# Design review: a minibinder against ATP synthase subunit delta

The target is ATP synthase subunit delta from an unclassified member of Candidatus Saccharibacteria, or possibly one domain of that protein. The site combines helices and strands rich in aromatic and aliphatic side chains with loops of small or polar residues.

Target sequence: MAPEPETAKPAKTAMKLPVLVSSPVDVGRLVRELQVIDESMLQLKLRKGTAAVRLPKTSQLMDQTAQLNKLNLLHVADRKQLQTFLETVVAKAPVLHISFSADPSVPFIEKLITWLRREIHPQILLTIGLQPNTGAGCMVRSTNHYFDFTLRKKFADNHQLLLDKLAPKAGKT

The starting binder has 65 residues in three helices, the second of which lies along the site.

Starting sequence: DSYFSAEEIKEEIKELAAEYKEVSKEIEEEPSEELEEIKAALLVALFPFAEASGMPIEELKKLIQ

This is the structural model for those sequences.
């Protein structure tokens, strides 16, 4: 259940990804589906010159994307707007590859991606893996960095923990 | 790994949250792609620890504000 009311007013100029569209695979599905919709609508228009009154069957991902962005996919302009947005996401969206120590629930992933898109980047995408036997926590790979936040890693680095407790902090804490 | 109590995990959360806030302050002073990646990774790490310790997400939000 979304906590914000329907009348919440973010900046209106930016299109958004619904939380269901969480991974690069999901974005790829939207791109391919939009192409199929465009071809279907063109074929119907060419036949007898009649504008289609009904879309072909659309996926849940496409429905939520269109609904979130208030798009009517019967309209060419709205499909072009969506195509441009999705191309930008494919080209520029940051991707985090996360390996959890335990299988995360769907509600957990939805909360995580909501926070990441609010705090870090509005179009951030996730690729989720599972690495059991690493203890609690996760491992994160971004474009330039790899981070191991598992508790197993922390205990392997006992000298680092000891140094942090013994040394005064430079500058701030 | 089952050696960690909820209290030990909550202490780890507090350490990561403090680092998250410090990195956020550093970004405000000098924006950096490297620091943004670190900030994202810290935010991701906080979630599984909060789940493992039973900390509500609303409490986690307060720690990183």

All structures and binding outcomes here come from a predictive model, and none has been measured. Each mutant is compared with the reference, the best design up to that point, which is initially the starting binder. Substitutions are always in the binder; residues named with numbers up to 65 are the binder's, and higher ones are the target's.

1. The substitutions p.Asp1His and p.Phe49Gly change a terminal residue with no lasting target contact and a second-helix ring resting on target Ala136, Gly137 and Leu151. By the model, this mutant is less likely to bind, and it is dropped. It cannot be placed reliably on the target. Glycine removes the ring and tends to loosen helices, making it the likelier cause, though the two changes are not separated.

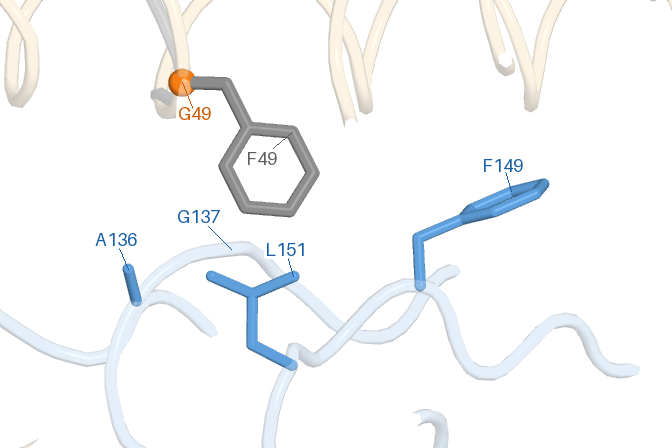
Close-up of p.Phe49Gly, with the old side chain gray, the new residue orange, and target Ala136, Gly137, Phe149 and Leu151 blue. Dashes in these pictures mark polar contacts in a single prediction; the description keeps to bonds found in a majority of the models.

2. In p.Asp1Glu with p.Glu51Lys, the free terminal residue stays acidic while the charge against target Phe108 is reversed. Predicted binding is about the same, and the reference stays. Lys51 still meets Phe108, suggesting that the ring uses the side chain's carbon stem and cares little about its charge.

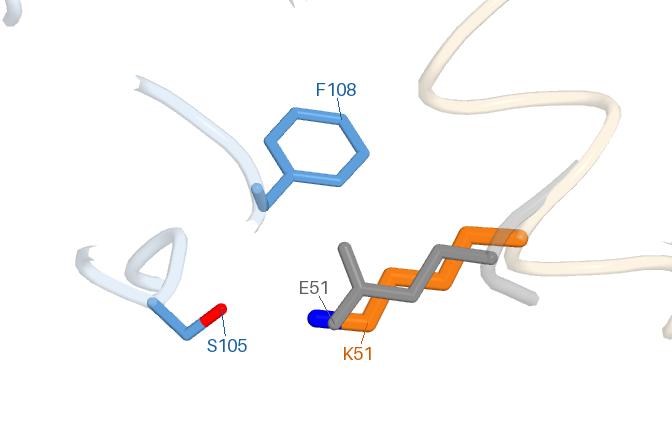
The p.Glu51Lys substitution beside target Ser105 and Phe108.

3. Here p.Pro48Thr replaces a second-helix proline touching target Phe100, Phe108, Gly137 and Cys138, and p.Ile57Met replaces a third-helix residue on Trp115. The model finds this mutant far more likely to bind, and it becomes the reference. Thr48 keeps the proline's partners except Phe108, Met57 only grazes Lys111, and binder Ala40 gains Leu96. Restoring a backbone NH may let the helix sit more regularly, but neither substitution can be credited alone.

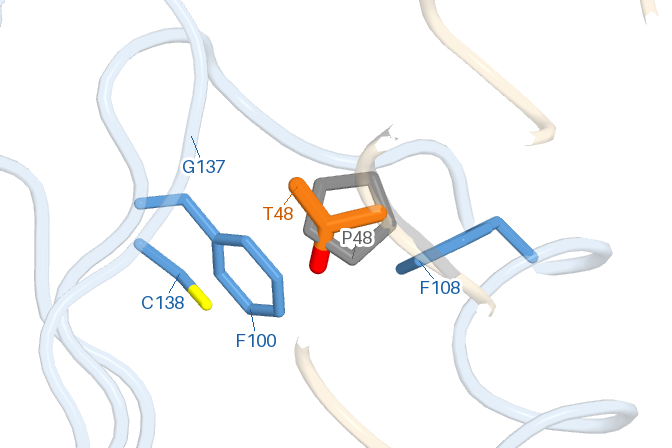
Binder p.Pro48Thr among target Phe100, Phe108, Gly137 and Cys138.

4. The pair p.Val23Ala and p.Glu34Lys alters a first-helix residue with no regular target partner and a glutamate lying against target His145. The mutant is far less likely to bind, by the model, and is set aside. No dependable pose emerges, so contacts cannot explain this. A positive charge may be unwelcome near His145, or losing valine may weaken the binder's fold.

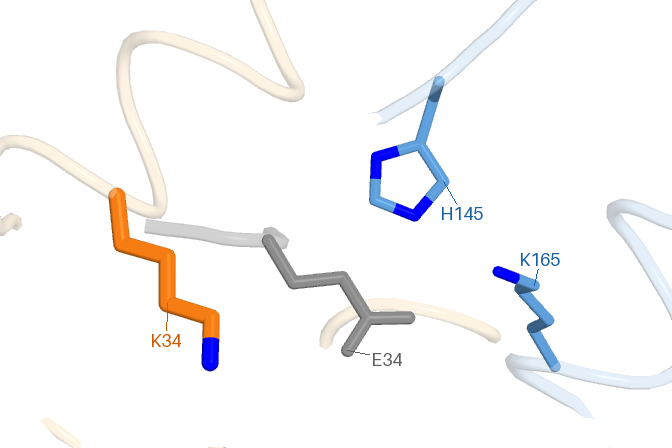
The p.Glu34Lys mutant laid onto the earlier pose, with target His145 and Lys165.

5. Alone, p.Ala41Tyr enlarges a residue facing the target's strands at Val140, Phe147 and Phe149. Binding is predicted to be far less likely, so alanine stays. The binder shifts: Tyr41 lies on Leu96 and Phe147, binder Val44 leaves Val140, and Glu37 loses a hydrogen bond to His145. The ring probably cannot fit where the methyl sits, and a new Glu51 salt bridge to target Lys111 does not compensate.

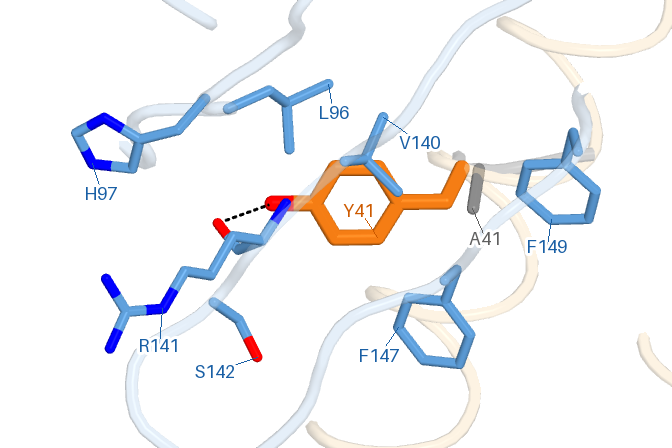
The p.Ala41Tyr substitution with target residues including Leu96, Val140, Phe147 and Phe149.

6. With p.Glu33Leu, a glutamate that just brushes target Asn144 becomes hydrophobic. The model sees essentially no change, and the reference stands. Leucine makes the same marginal contact, apparently too slight to matter.

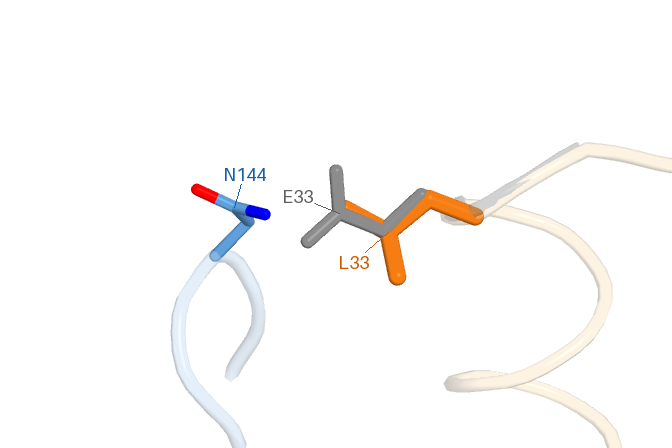
Binder p.Glu33Leu next to target Asn144.

7. This mutant combines p.Glu33His, at the fringe of target Asn144, with p.Phe47Trp, whose original ring sits among Phe108, Lys111, Leu112 and Trp115. It is far less likely to bind, by the model, and is discarded. His33 has no stable contact, while Trp47 keeps the same neighbours, so the contacts leave the drop largely unexplained. Since position 33 accepts leucine, crowding by the larger indole is a plausible but unproven cause.

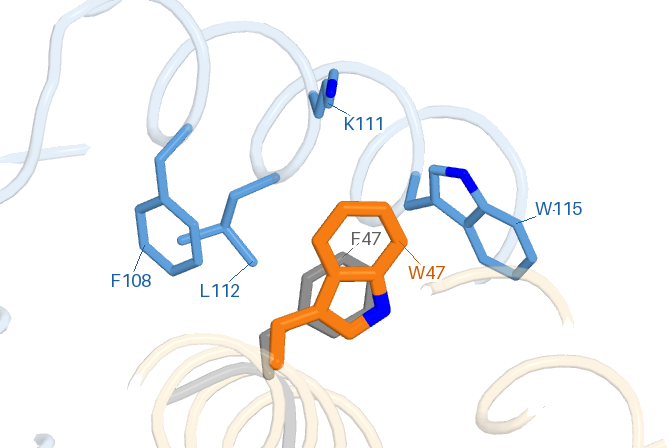
The p.Phe47Trp substitution among target Phe108, Lys111, Leu112 and Trp115.

8. In the first helix, p.Glu26Pro replaces a residue that does not engage the target. The computed likelihood of binding hardly moves, and glutamate is retained. Proline also stays clear of the target, so any backbone distortion presumably spares the interface.

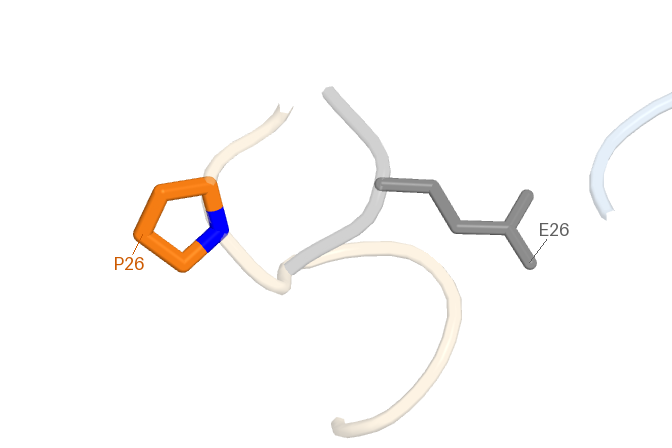
The p.Glu26Pro site, with the old binder laid onto the new pose and no target residue near enough to draw.

9. Two glutamines enter the second helix: p.Ile38Gln at a contact with target Phe147, and p.Ala52Gln where alanine has no consistent partner. By the model, the mutant is more likely to bind, and both carry forward. Gln38 still rests on Phe147, while Gln52 reaches Ala136 and hydrogen-bonds to the Gly137 backbone. Binder Glu33 also gains a hydrogen bond to Asn144. The amide reaching the loop backbone is an attractive explanation, although it is not tested alone.

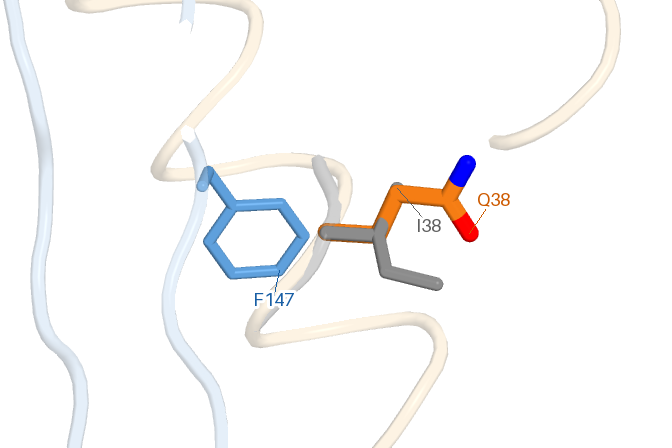
Binder p.Ile38Gln beside target Phe147, with the old binder laid onto the new pose.

10. The substitutions p.Glu15Leu and p.Ile64Val replace the salt-bridge partner of target Lys154 and shorten a residue on Trp115. The mutant is about as likely to bind, by the model, and neither is adopted. Leu15 only skims Lys154, and Val64 still reaches Trp115. The bridge may be worth little because water competes for its charges.

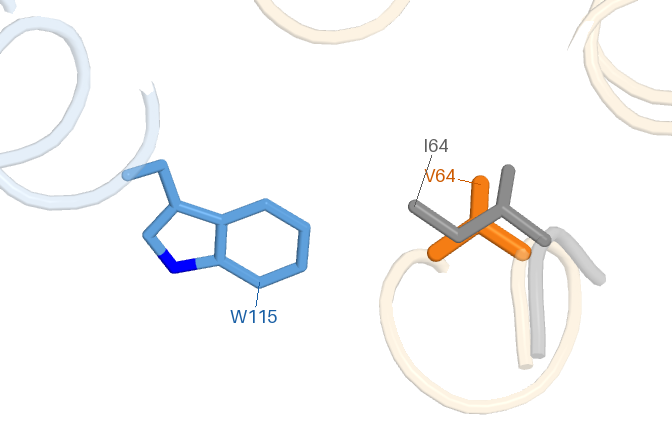
The p.Ile64Val substitution beside target Trp115.

11. With p.Ala45Gly, the second helix gives up a methyl lying on target Phe149. The model makes binding less likely, and alanine remains. Gly45 has only faint contact with Cys138 and Phe149, and binder Glu37 loses its hydrogen bond to the Asn144 backbone. Poorer packing and a more flexible helix could both contribute.

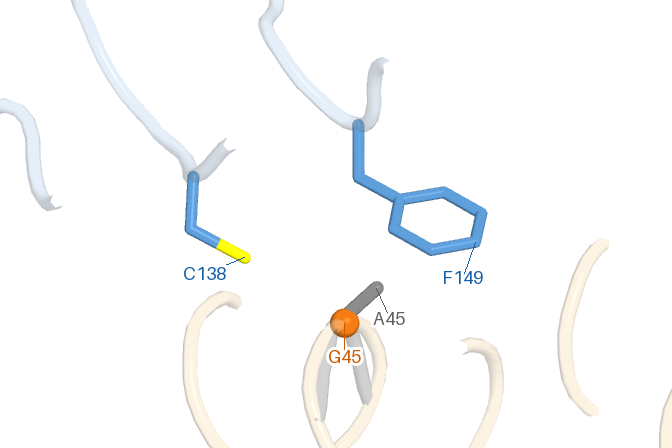
Binder p.Ala45Gly with target Cys138 and Phe149.

12. The single substitution p.Glu15Trp puts an aromatic ring in place of the glutamate paired with target Lys154. The prediction is essentially unchanged, as is the reference. Trp15 finds no lasting contact, again suggesting that this salt bridge is dispensable.

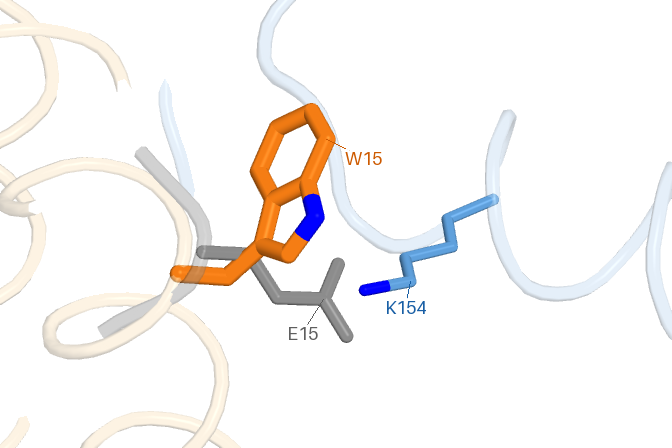
The p.Glu15Trp substitution with target Lys154.

13. Together, p.Ala41Tyr and p.Leu42Tyr replace an alanine on target Val140 and Phe147 and a leucine on Phe149. This mutant is far less likely to bind in the model and is not kept. Tyr42 stays on Phe149, and Tyr41 touches a broad patch and hydrogen-bonds to Ser142, but binder Glu33 and Glu37 lose their hydrogen bonds to Asn144. Given mutant 5, bulk at position 41 is the probable cause: added contacts need not mean a better fit.

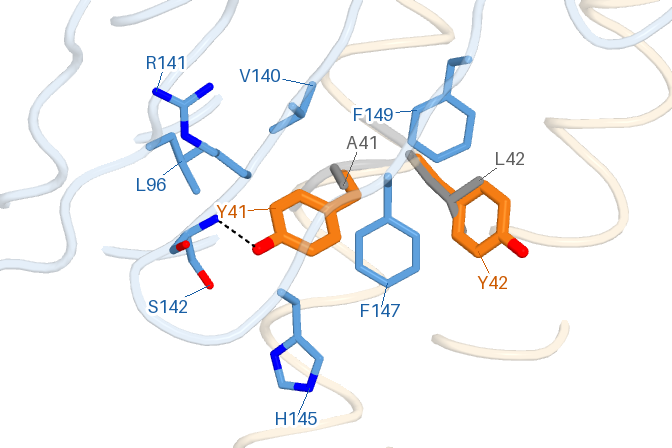
Binder p.Ala41Tyr and p.Leu42Tyr with target residues including Val140, Ser142, Phe147 and Phe149.

14. Here p.Glu33Asn shortens a hydrogen-bond partner of target Asn144, and p.Ala45Trp enlarges the residue on Phe149. Binding becomes far less likely, by the model, and the reference holds. Asn33 loses contact, and the binder shifts, with Trp45 meeting Phe155 and hydrogen-bonding to the Cys138 backbone while binder Phe4 and Glu12 leave Leu151. The indole probably pushes the helix out of place, though Asn33 may contribute.

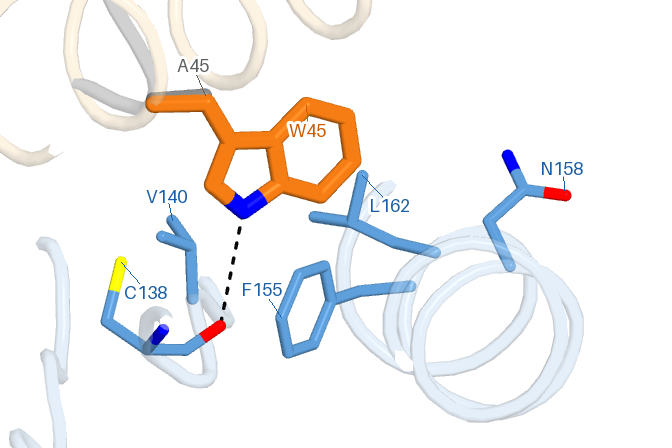
The p.Ala45Trp site near target Cys138, Val140 and Phe155, with the old binder laid onto the new pose.

15. In the second helix, p.Glu36Ile replaces a glutamate with no persistent target contact. The model rates this mutant more likely to bind, and it becomes the reference. Ile36 makes only glancing contact with target Ile120, too little to explain the gain clearly. A nonpolar side chain may suit this hydrophobic edge better than a charge.

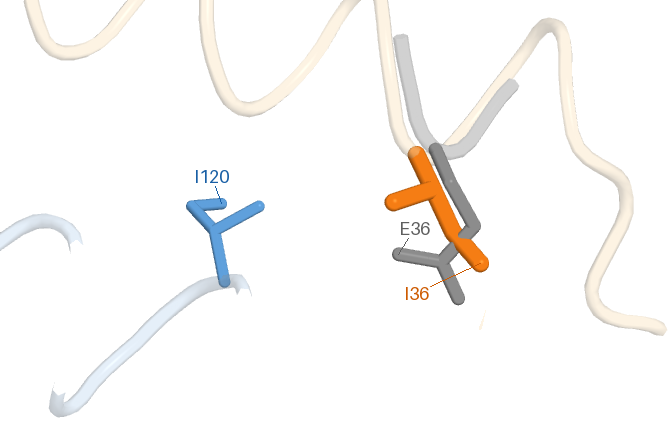
Binder p.Glu36Ile near target Ile120.

16. The pair p.Ala18Pro and p.Glu34Asp changes a first-helix residue off the interface and shortens the acid against target His145. Predicted binding stays about level, and neither is taken forward. Pro18 remains out of contact, while Asp34 keeps His145 and adds a hydrogen bond to it. Either acid seems to serve here.

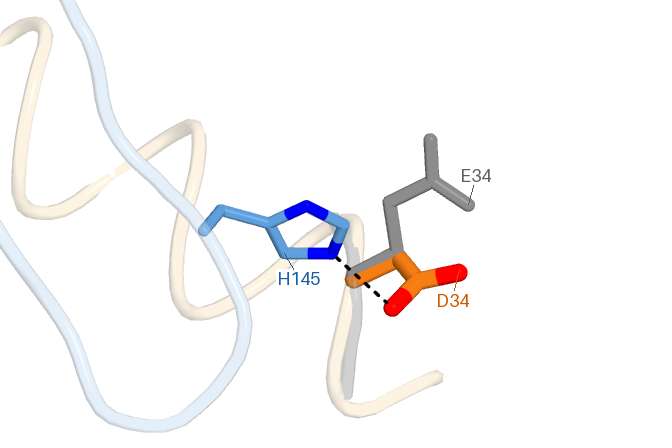
The p.Glu34Asp substitution beside target His145.

17. With p.Ala40Val, a residue against target Leu96 and Ile120 gains two methyl groups. The mutant is far less likely to bind, by the model, and alanine is kept. Val40 has the same partners, but binder Lys39 leaves Ile120, and Glu37 loses both its packing on Asn144 and its hydrogen bond to that residue's backbone. The branched side chain probably wedges the helix away or strains it.

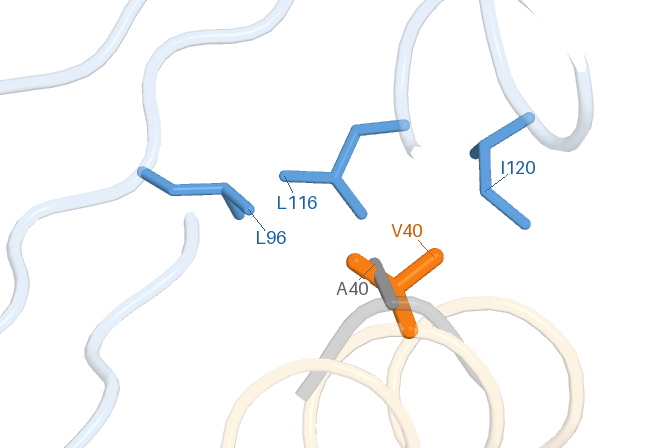
Binder p.Ala40Val among target Leu96, Leu116 and Ile120.

The best design overall is mutant 15, carrying p.Glu36Ile, p.Ile38Gln, p.Pro48Thr, p.Ala52Gln and p.Ile57Met. By the model, it is far more likely to bind than the starting binder, and its interface is predicted with confidence.

Final sequence: DSYFSAEEIKEEIKELAAEYKEVSKEIEEEPSEELIEQKAALLVALFTFAEQSGMPMEELKKLIQ

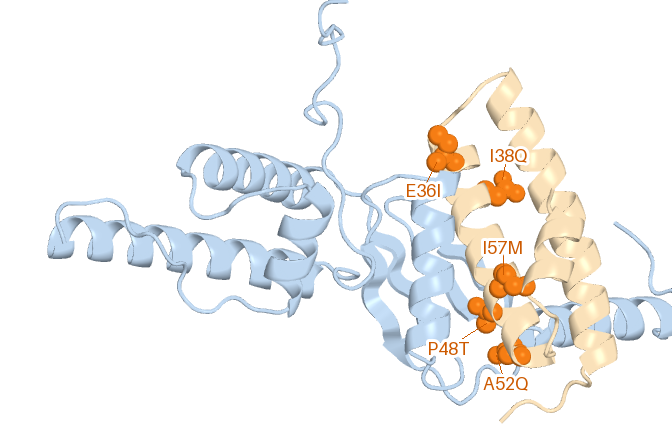
The whole final complex, with the target pale blue, the binder pale orange and side chains that differ from the start as orange spheres.

For this target, the predictions favor a closely seated second helix with alanine at binder positions 40, 41 and 45, facing target Leu96, Ile120, Val140, Phe147 and Phe149. Larger hydrophobic residues surround them: Leu42, Leu43 and Val44, with Phe47 against the target helix bearing Trp115 and Phe49 by Leu151. Polar contacts flank this core, from Glu37 to the target's Ser142 to His145 loop and from Gln52 to the Gly137 backbone. The roles of Glu37, Leu43 and Val44 rest on modelled contacts alone.

The predictions also favor isoleucine at 36, an acid at 34, and the pairs Thr48 with Met57 and Gln38 with Gln52, while positions 15, 26 and 51 appear tolerant. They argue against extra bulk at 40 or 41 and glycine at 45. On the weaker evidence of paired substitutions, they also disfavor tryptophan at 45 or 47, glycine at 49 and lysine at 34.